Student: The target is the CARDB domain-containing protein from Aeropyrum pernix.

Target sequence: MTVPANSTATVEVPTAPDQAISVVSATVSGGSTTSVQSTVVDLGKIVVTLSNTGASDETVTLTVEAVVVLYSAFGKKEKTIRF

Starting binder: QYYNEIVKLLEEISKRRWKEIFKANGYDEEKNGVEINIRVDLDVSGMSDSELKKFLDDLKAAEDDYDKVMKVLEKYEPLFGPPLELIITITLSQ

Folding the sequences together gives this model.
């Protein structure tokens, strides 16, 4: 993916509509001035904001590691959760 | 013996489902570098060999039906130590 010079870009990573998802890491490779500014877990997606502070466009690789928990801590589920 | 088969089967089923989700959102051939890796973290130390065999047999019977797989997971979940976790690694490149 390409992040323009002196710009931010938003990447929406689709997720299954599961009970819980947590981002463990979000890392960028292939660029020198582009980094992860933020990650936000939303319904059905992880929203990653990339920031390129350099003078040149950069084409980078984004790697996201997430944990999804199939959980019934209270011994109940309100509805079927898709795997 | 049964544990390894269970984990492998769950990883395969989950990977297919997540690939379908990505494809539906335009991250397949259009993005040209979507890679999805899934590891299953499952602790079955509290299950007997006969319970593990039944779990595996039920998963094999439900293999490609996500609704049936979820019902099987719900059936056996009280026997898991910690909750079942999927560790999902998604790589997006040009």
């Amino acid at each position: 993916m390409t992040v323009p010079a002196n710009s931010t870009a938003t990447v929406e990573v689709p997720t299954a509509p599961d009970q819980a998802i947590s981002v463990v890491s979000a890392t960028v490779s292939g660029g020198s001035t582009t980094s992860v500014q933020s990650t936000v877990v939303d319904l059905g997606k992880i929203v990653v904001t990339l920031s390129n502070t350099g003078a040149s466009d950069e084409t980078v690789t984004l790697t996201v590691e997430a944990v999804v928990v199939l959980y019934s801590a209270f011994g109940k589920k309100e509805k079927t959760i898709r795997f | 013996q049964y544990y390894n088969e269970i984990v492998k089967l769950l990883e395969e089923i989950s990977k297919r489902r997540w690939k379908e989700i990505f494809k539906a959102n335009g991250y397949d051939e259009e993005k040209n570098g979507v890679e999805i890796n899934i590891r299953v973290d499952l602790d079955v130390s509290g299950m007997s060999d006969s319970e593990l065999k039944k779990f595996l047999d039920d998963l094999k019977a439900a293999e490609d039906d996500y609704d049936k797989v979820m019902k099987v997971l719900e059936k056996y979940e009280p026997l898991f130590g910690p909750p079942l976790e999927l560790i999902i690694t998604i790589t997006l490149s040009q």

Tutor: Every structure and binding effect here is computed, not measured.

Student: The first candidate swaps L10->M, I21->L, E77->D and L92->S in the binder. Is it predicted to bind less or more avidly?

Tutor: Far less avidly, with no reliable placement on the target. In the starting design, binder I21 rests against target P14, T15 and A16, and E77 hydrogen-bonds to target S72. L92, on the binder's second strand, covers target M1. Small, polar serine may be a poor substitute there, but the blame could lie with any of the swaps.

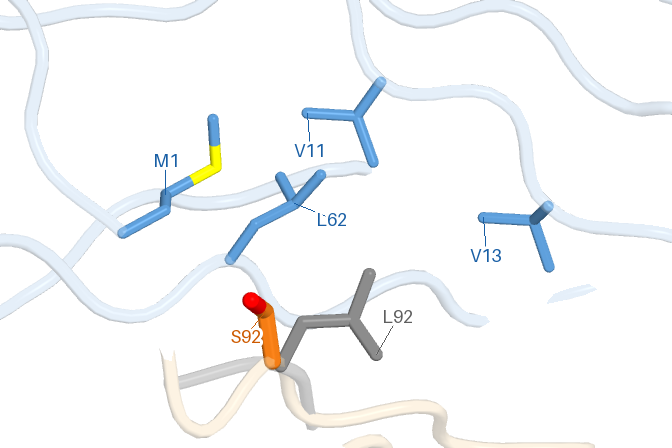
L92->S near target M1, V11, V13 and L62, with the old side chain gray, the new one orange and target residues blue. Only one of the repeated predictions is pictured each time, with dashes for its possible hydrogen bonds; the text follows the consensus of the predictions, so the two can differ.

Student: With F22->L, D67->N, E77->R and I90->Y, is the modelled hold firmer?

Tutor: No, less firm. Binder residue 22 keeps target P14 but loses V13, and R77 gives up the bond to target S72. Y90 adds a hydrogen bond to the target's P14 backbone, yet farther along the strand, binder T91 and L92 lose target T63 and M1. The bulky ring may disturb its neighbours.

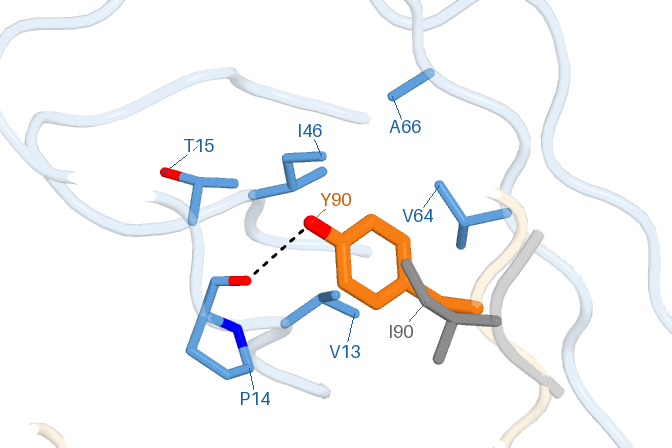
I90->Y near target V13, P14 and V64.

Student: Suppose we swap in Y27->E, E74->Q, E77->Y and Q94->A. Is that a predicted upgrade?

Tutor: No, a large downgrade, and the binding pose becomes uncertain. Binder Y27, in a loop, normally lies against target P14 and hydrogen-bonds to the E12 backbone. Glutamate has no ring to cover the proline, which may matter, though E77, the partner of target S72, is also replaced.

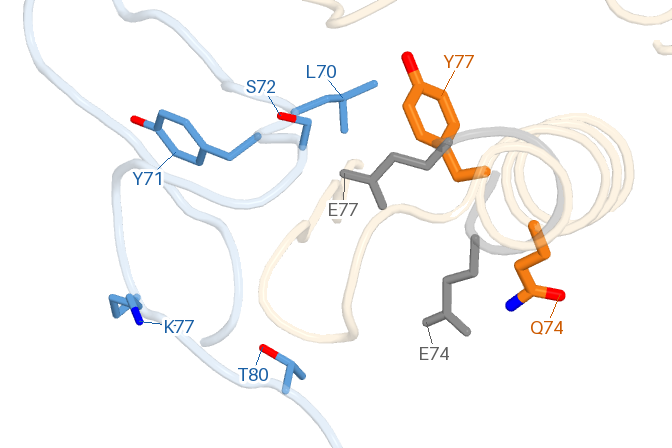
E77->Y and E74->Q near target L70, Y71 and S72.

Student: Would you expect Q94->N to loosen the hold?

Tutor: No, the predicted hold is about the same. The binder's last residue only grazes target M1 and T59, and the shorter amide still brushes M1. The starting design remains the current lead.

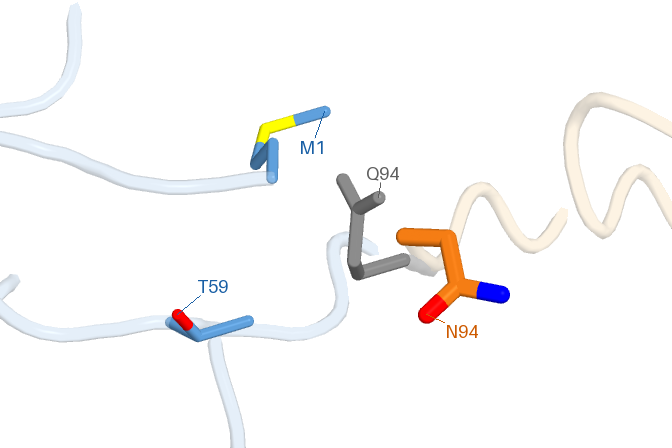
Q94->N near target M1 and T59.

Student: Do W18->Y, E85->R, I88->L and L92->I give less or more avid binding in the prediction?

Tutor: More avid, and this candidate becomes the current lead. On the binder's first helix, W18 lies against target T15, A16 and I21. Tyrosine keeps T15 and hydrogen-bonds to target Q19, suggesting that a ring with a polar tip suits this partly polar patch. R85 still touches target V67, while L88 and I92 preserve the backbone pairing with target A66 and L62. No single swap can claim the gain.

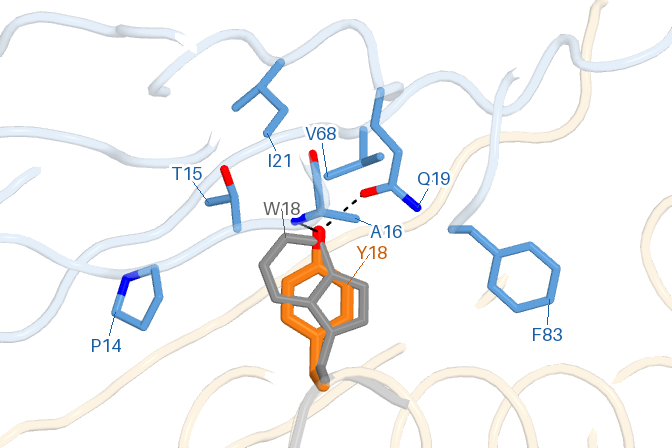
W18->Y near target T15, A16, Q19 and I21.

Student: Does D67->K make the computed grip firmer?

Tutor: No, about as firm as before. In this design, neither aspartate nor lysine at this spot on the binder's third helix makes lasting contact with the target, which may be why reversing the charge matters little.

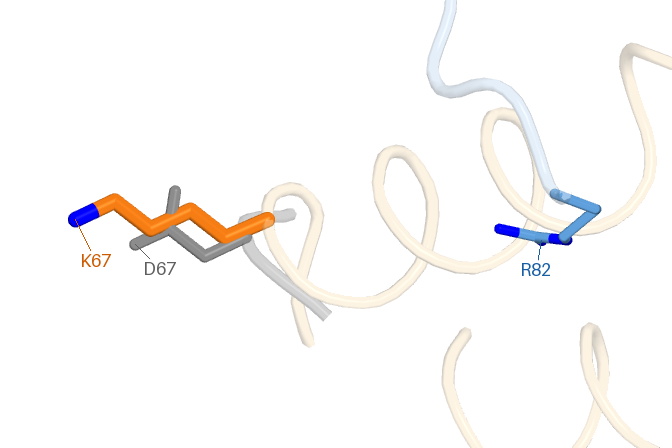
D67->K near target R82.

Student: Is M70->F a predicted upgrade?

Tutor: Yes, an upgrade, and it joins the current lead. Binder M70, also on the third helix, has no stable partner, whereas phenylalanine settles against target I81 and R82. Binder L10 now reaches target F83, R17 forms a salt bridge with target D18, and Y18 meets target A16, although F22 and I87 lose target V13 and V67. The rigid, nonpolar ring plausibly helps seat the target's tail against the helices.

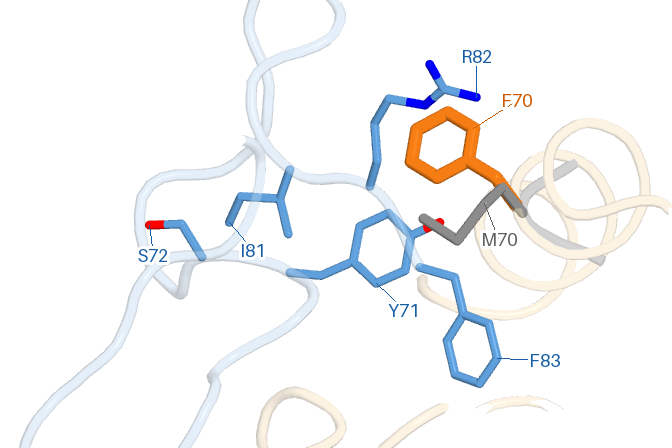
M70->F near target I81, R82 and F83.

Student: Should we expect R17->Q to loosen the hold?

Tutor: Yes, it loosens in the prediction. Binder R17 pairs with the negative charge of target D18 and hydrogen-bonds to the F83 backbone. Glutamine, shorter and neutral, loses both and only skims target A16 and Q19, so reach and positive charge probably count here.

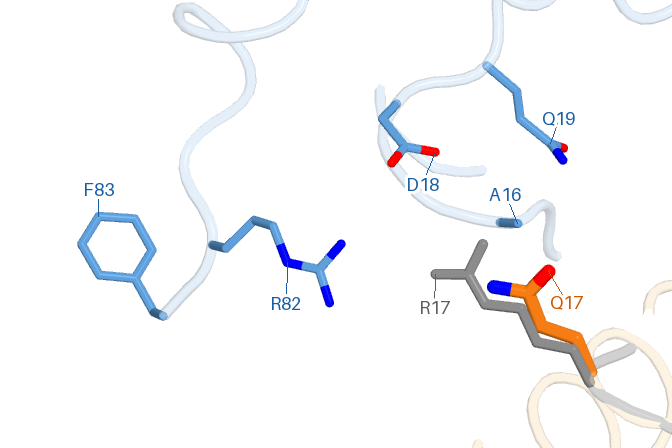
R17->Q near target A16, D18, Q19 and F83.

Student: On the current lead, is Q94->N predicted to bind less or more avidly?

Tutor: About equally avidly. A faint touch on target M1 becomes a backbone hydrogen bond, but that brings no clear benefit, and Q94 stays.

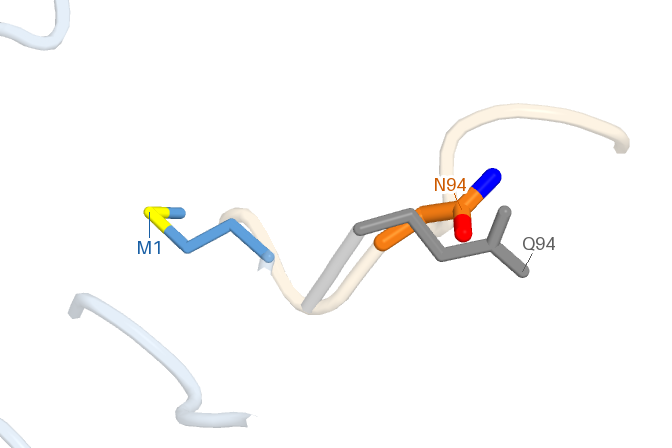
Q94->N near target M1.

Student: With R85->Y, does the modelled binder hold on more firmly?

Tutor: No, much less firmly. Both side chains sit against target V67 and V69 from the binder's second strand, so the contacts don't explain the drop.

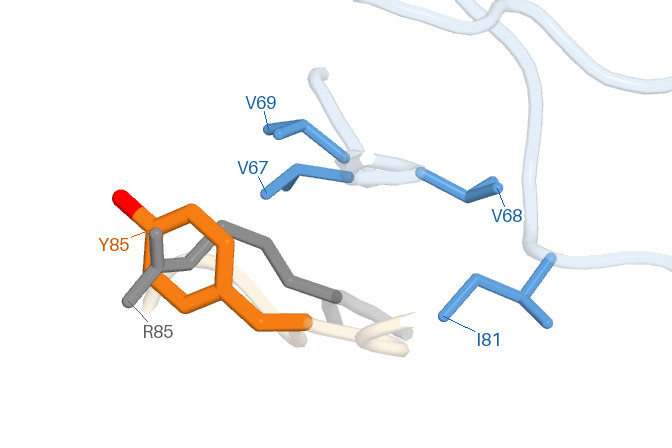
R85->Y near target V67 and V69.

Student: Suppose we take I21->V, E77->V, L86->I and I92->Y. Is that a computed upgrade?

Tutor: No, a large downgrade. Binder V21 and V77 keep their partners, I86 trades side-chain contact with target V68 for F83, and Y92 reaches target V11 and V13. Meanwhile binder S14 and S93 lose target F83 and T61. The tyrosine may crowd the strand's end, but the cause isn't isolated.

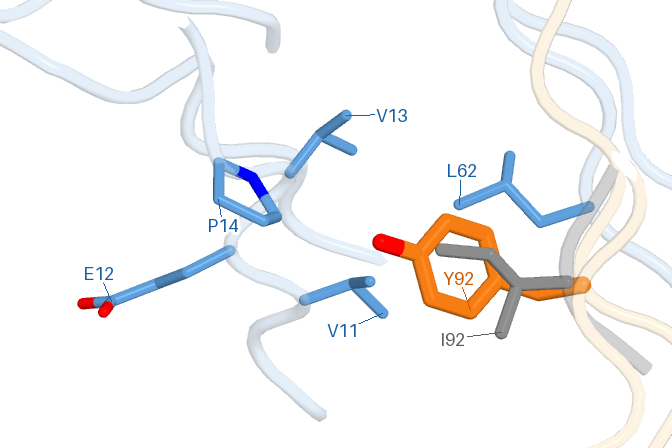
I92->Y near target V11, V13 and L62.

Student: Would you expect F22->S, P83->K, L84->F and L88->K to loosen the hold?

Tutor: Yes, it is predicted to loosen greatly, leaving no dependable pose. All are nonpolar contacts in the current lead: binder F22 on target P14, P83 on target V69 and Y71, L84 on target L70, and L88 on target V68. Putting serine or lysine against such greasy surfaces is probably costly.

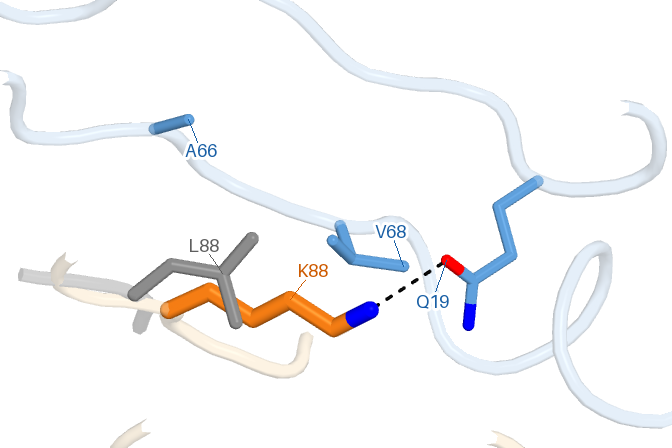
L88->K near target Q19, A66 and V68.

Student: Is predicted binding less or more avid with N25->R, F70->R, L84->M and L88->Y?

Tutor: Far less avid. Binder R70 leaves target I81 and R82 for F74 and G75, while binder L10, S14 and R17 lose their hold on target F83. The strand pairing survives, and R25 gains a hydrogen bond to target G44. I suspect the rearrangement around the target's tail, though the swaps can't be separated.

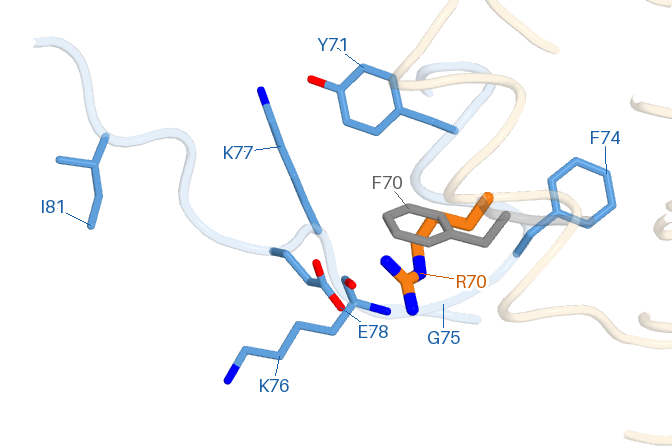
F70->R near target F74, G75 and I81.

Student: Does D67->E give a firmer hold in the model?

Tutor: No, about as firm. In the current lead, binder D67 now has a salt bridge to target R82. Glutamate carries the same charge and keeps that bridge, so the extra length seems immaterial. D67 stays.

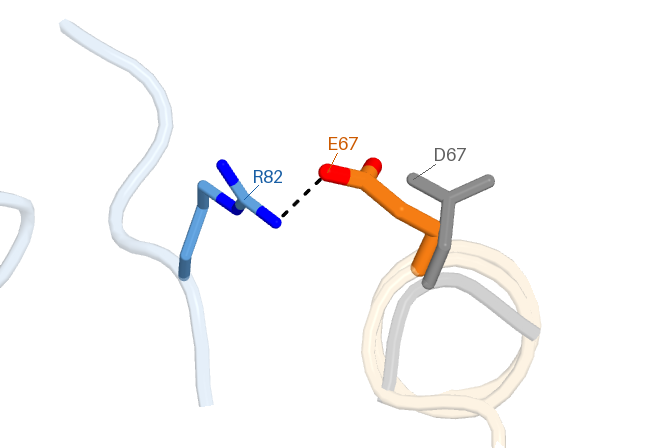
D67->E near target R82.

Student: Would Y18->R be a predicted upgrade?

Tutor: No, a downgrade. Arginine still hydrogen-bonds to target Q19, but loses the tyrosine's close fit against T15 and A16 and its bond to the A16 backbone. Neighbouring binder R17 also lets go of target F83. A polar tip without the ring seems insufficient.

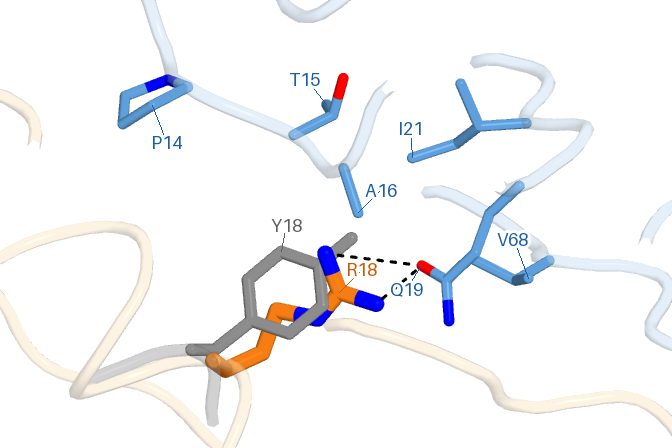
Y18->R near target T15, A16 and Q19.

Student: Do you expect I13->F, Y27->K, F70->I and L84->F to loosen the hold?

Tutor: Yes, the computed hold is much looser. Binder F13 and F84 keep their partners, and I70 touches target I81 and F83 but not R82. K27 drops the hydrogen bond to target E12, and binder R17 loses both target D18 and F83. These polar losses may contribute, but I can't single out a swap.

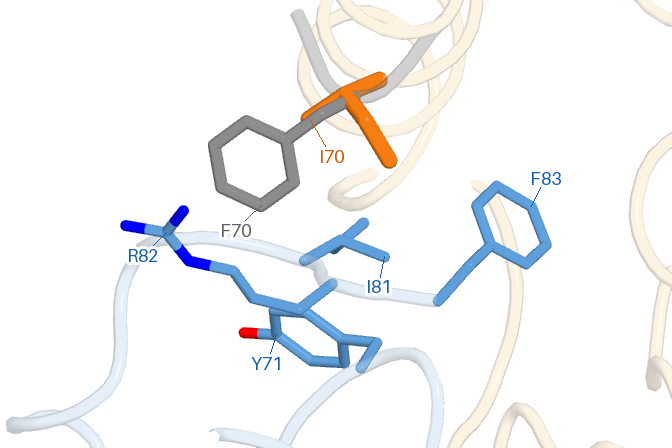
F70->I near target I81, R82 and F83.

Student: Are I13->L, S14->N, F70->L and L86->Q predicted to give less or more avid binding?

Tutor: Far less avid. Binder residues 13 and 14 come away from target F83, as do L10 and R17. Binder L70 shifts to target F74, and D67 loses its bridge to target R82. Polar Q86 keeps the strand pairing but no longer touches target L70. Much of the cradle around the target's tail is gone, which probably explains the loss.

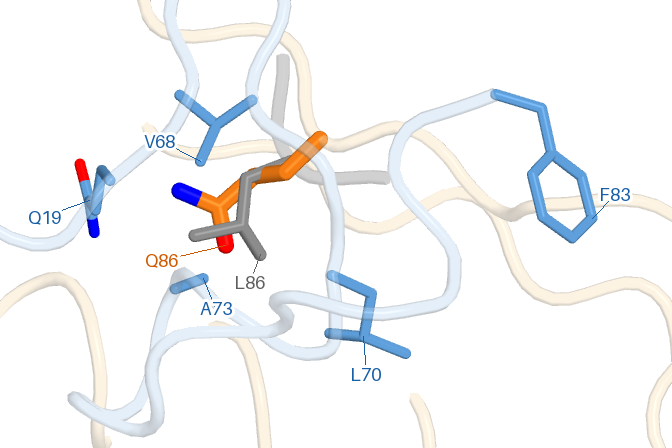
L86->Q near target V68, L70 and F83.

Student: With Y18->F, N25->D, E74->Q and I92->V, is the predicted grip firmer?

Tutor: No, much less firm. Lacking the hydroxyl, binder F18 makes no hydrogen bonds and retains only target A16. D25 and V92 keep their contacts, and Q74 stays clear of the target. Binder R17 also loses target D18, and F70 loses target R82. That fits a role for the hydroxyl without proving it.

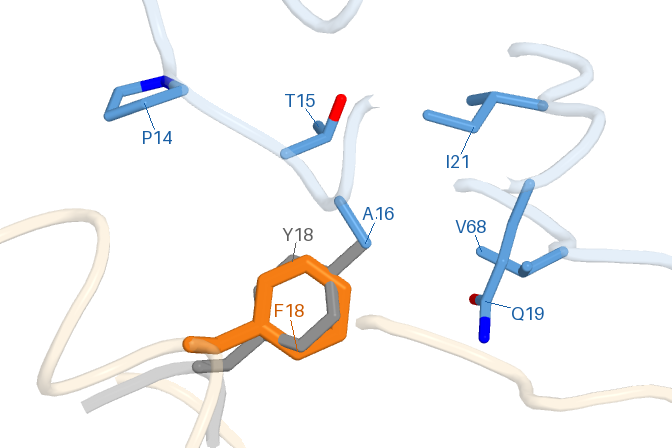
Y18->F near target T15, A16 and Q19.

Student: Which design is best overall?

Tutor: The current lead, carrying W18->Y, M70->F, E85->R, I88->L and L92->I. It is predicted to bind far better than the start, with a confidently modelled interface.

Final binder: QYYNEIVKLLEEISKRRYKEIFKANGYDEEKNGVEINIRVDLDVSGMSDSELKKFLDDLKAAEDDYDKVFKVLEKYEPLFGPPLRLILTITISQ

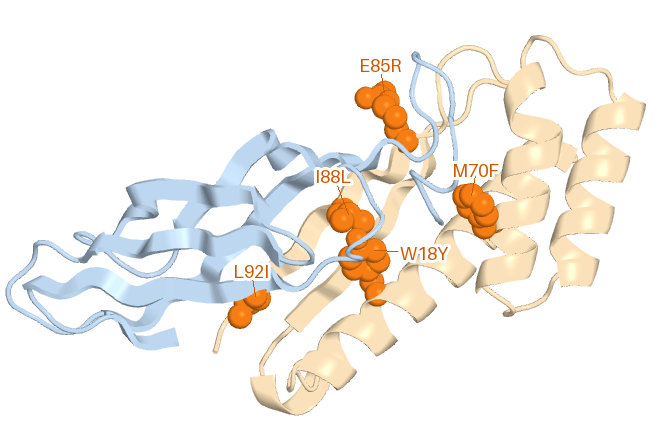
The whole final complex, with the target pale blue, the binder pale orange and side chains that differ from the start as orange spheres.

Student: What does this target want from a binder?

Tutor: The predictions favor a strand that pairs backbone to backbone with target L62, V64, A66, V68 and L70, using aliphatic side chains at binder positions 92, 90, 88, 86 and 84. At binder position 85, they strongly prefer arginine to tyrosine.

They also favor covering the target's P14 to Q19 stretch with binder I21, F22, N25 and Y27, plus a hydrogen-bonding ring at 18 and a long, positive side chain at 17 for target D18. At the target's tail, they favor phenylalanine at binder position 70 against I81 and R82, and a mostly nonpolar pocket of binder L10, I13, S14, V69 and L73 around target F83. Binder position 94 tolerates either amide, and 67 either acid.

Single swaps argue against glutamine at binder position 17, arginine at 18 and tyrosine at 85. Less certainly, since the evidence comes from combined swaps, the predictions discourage polar or bulky replacements for the strand's aliphatic residues, and giving up the rings at 22, 27 and 70.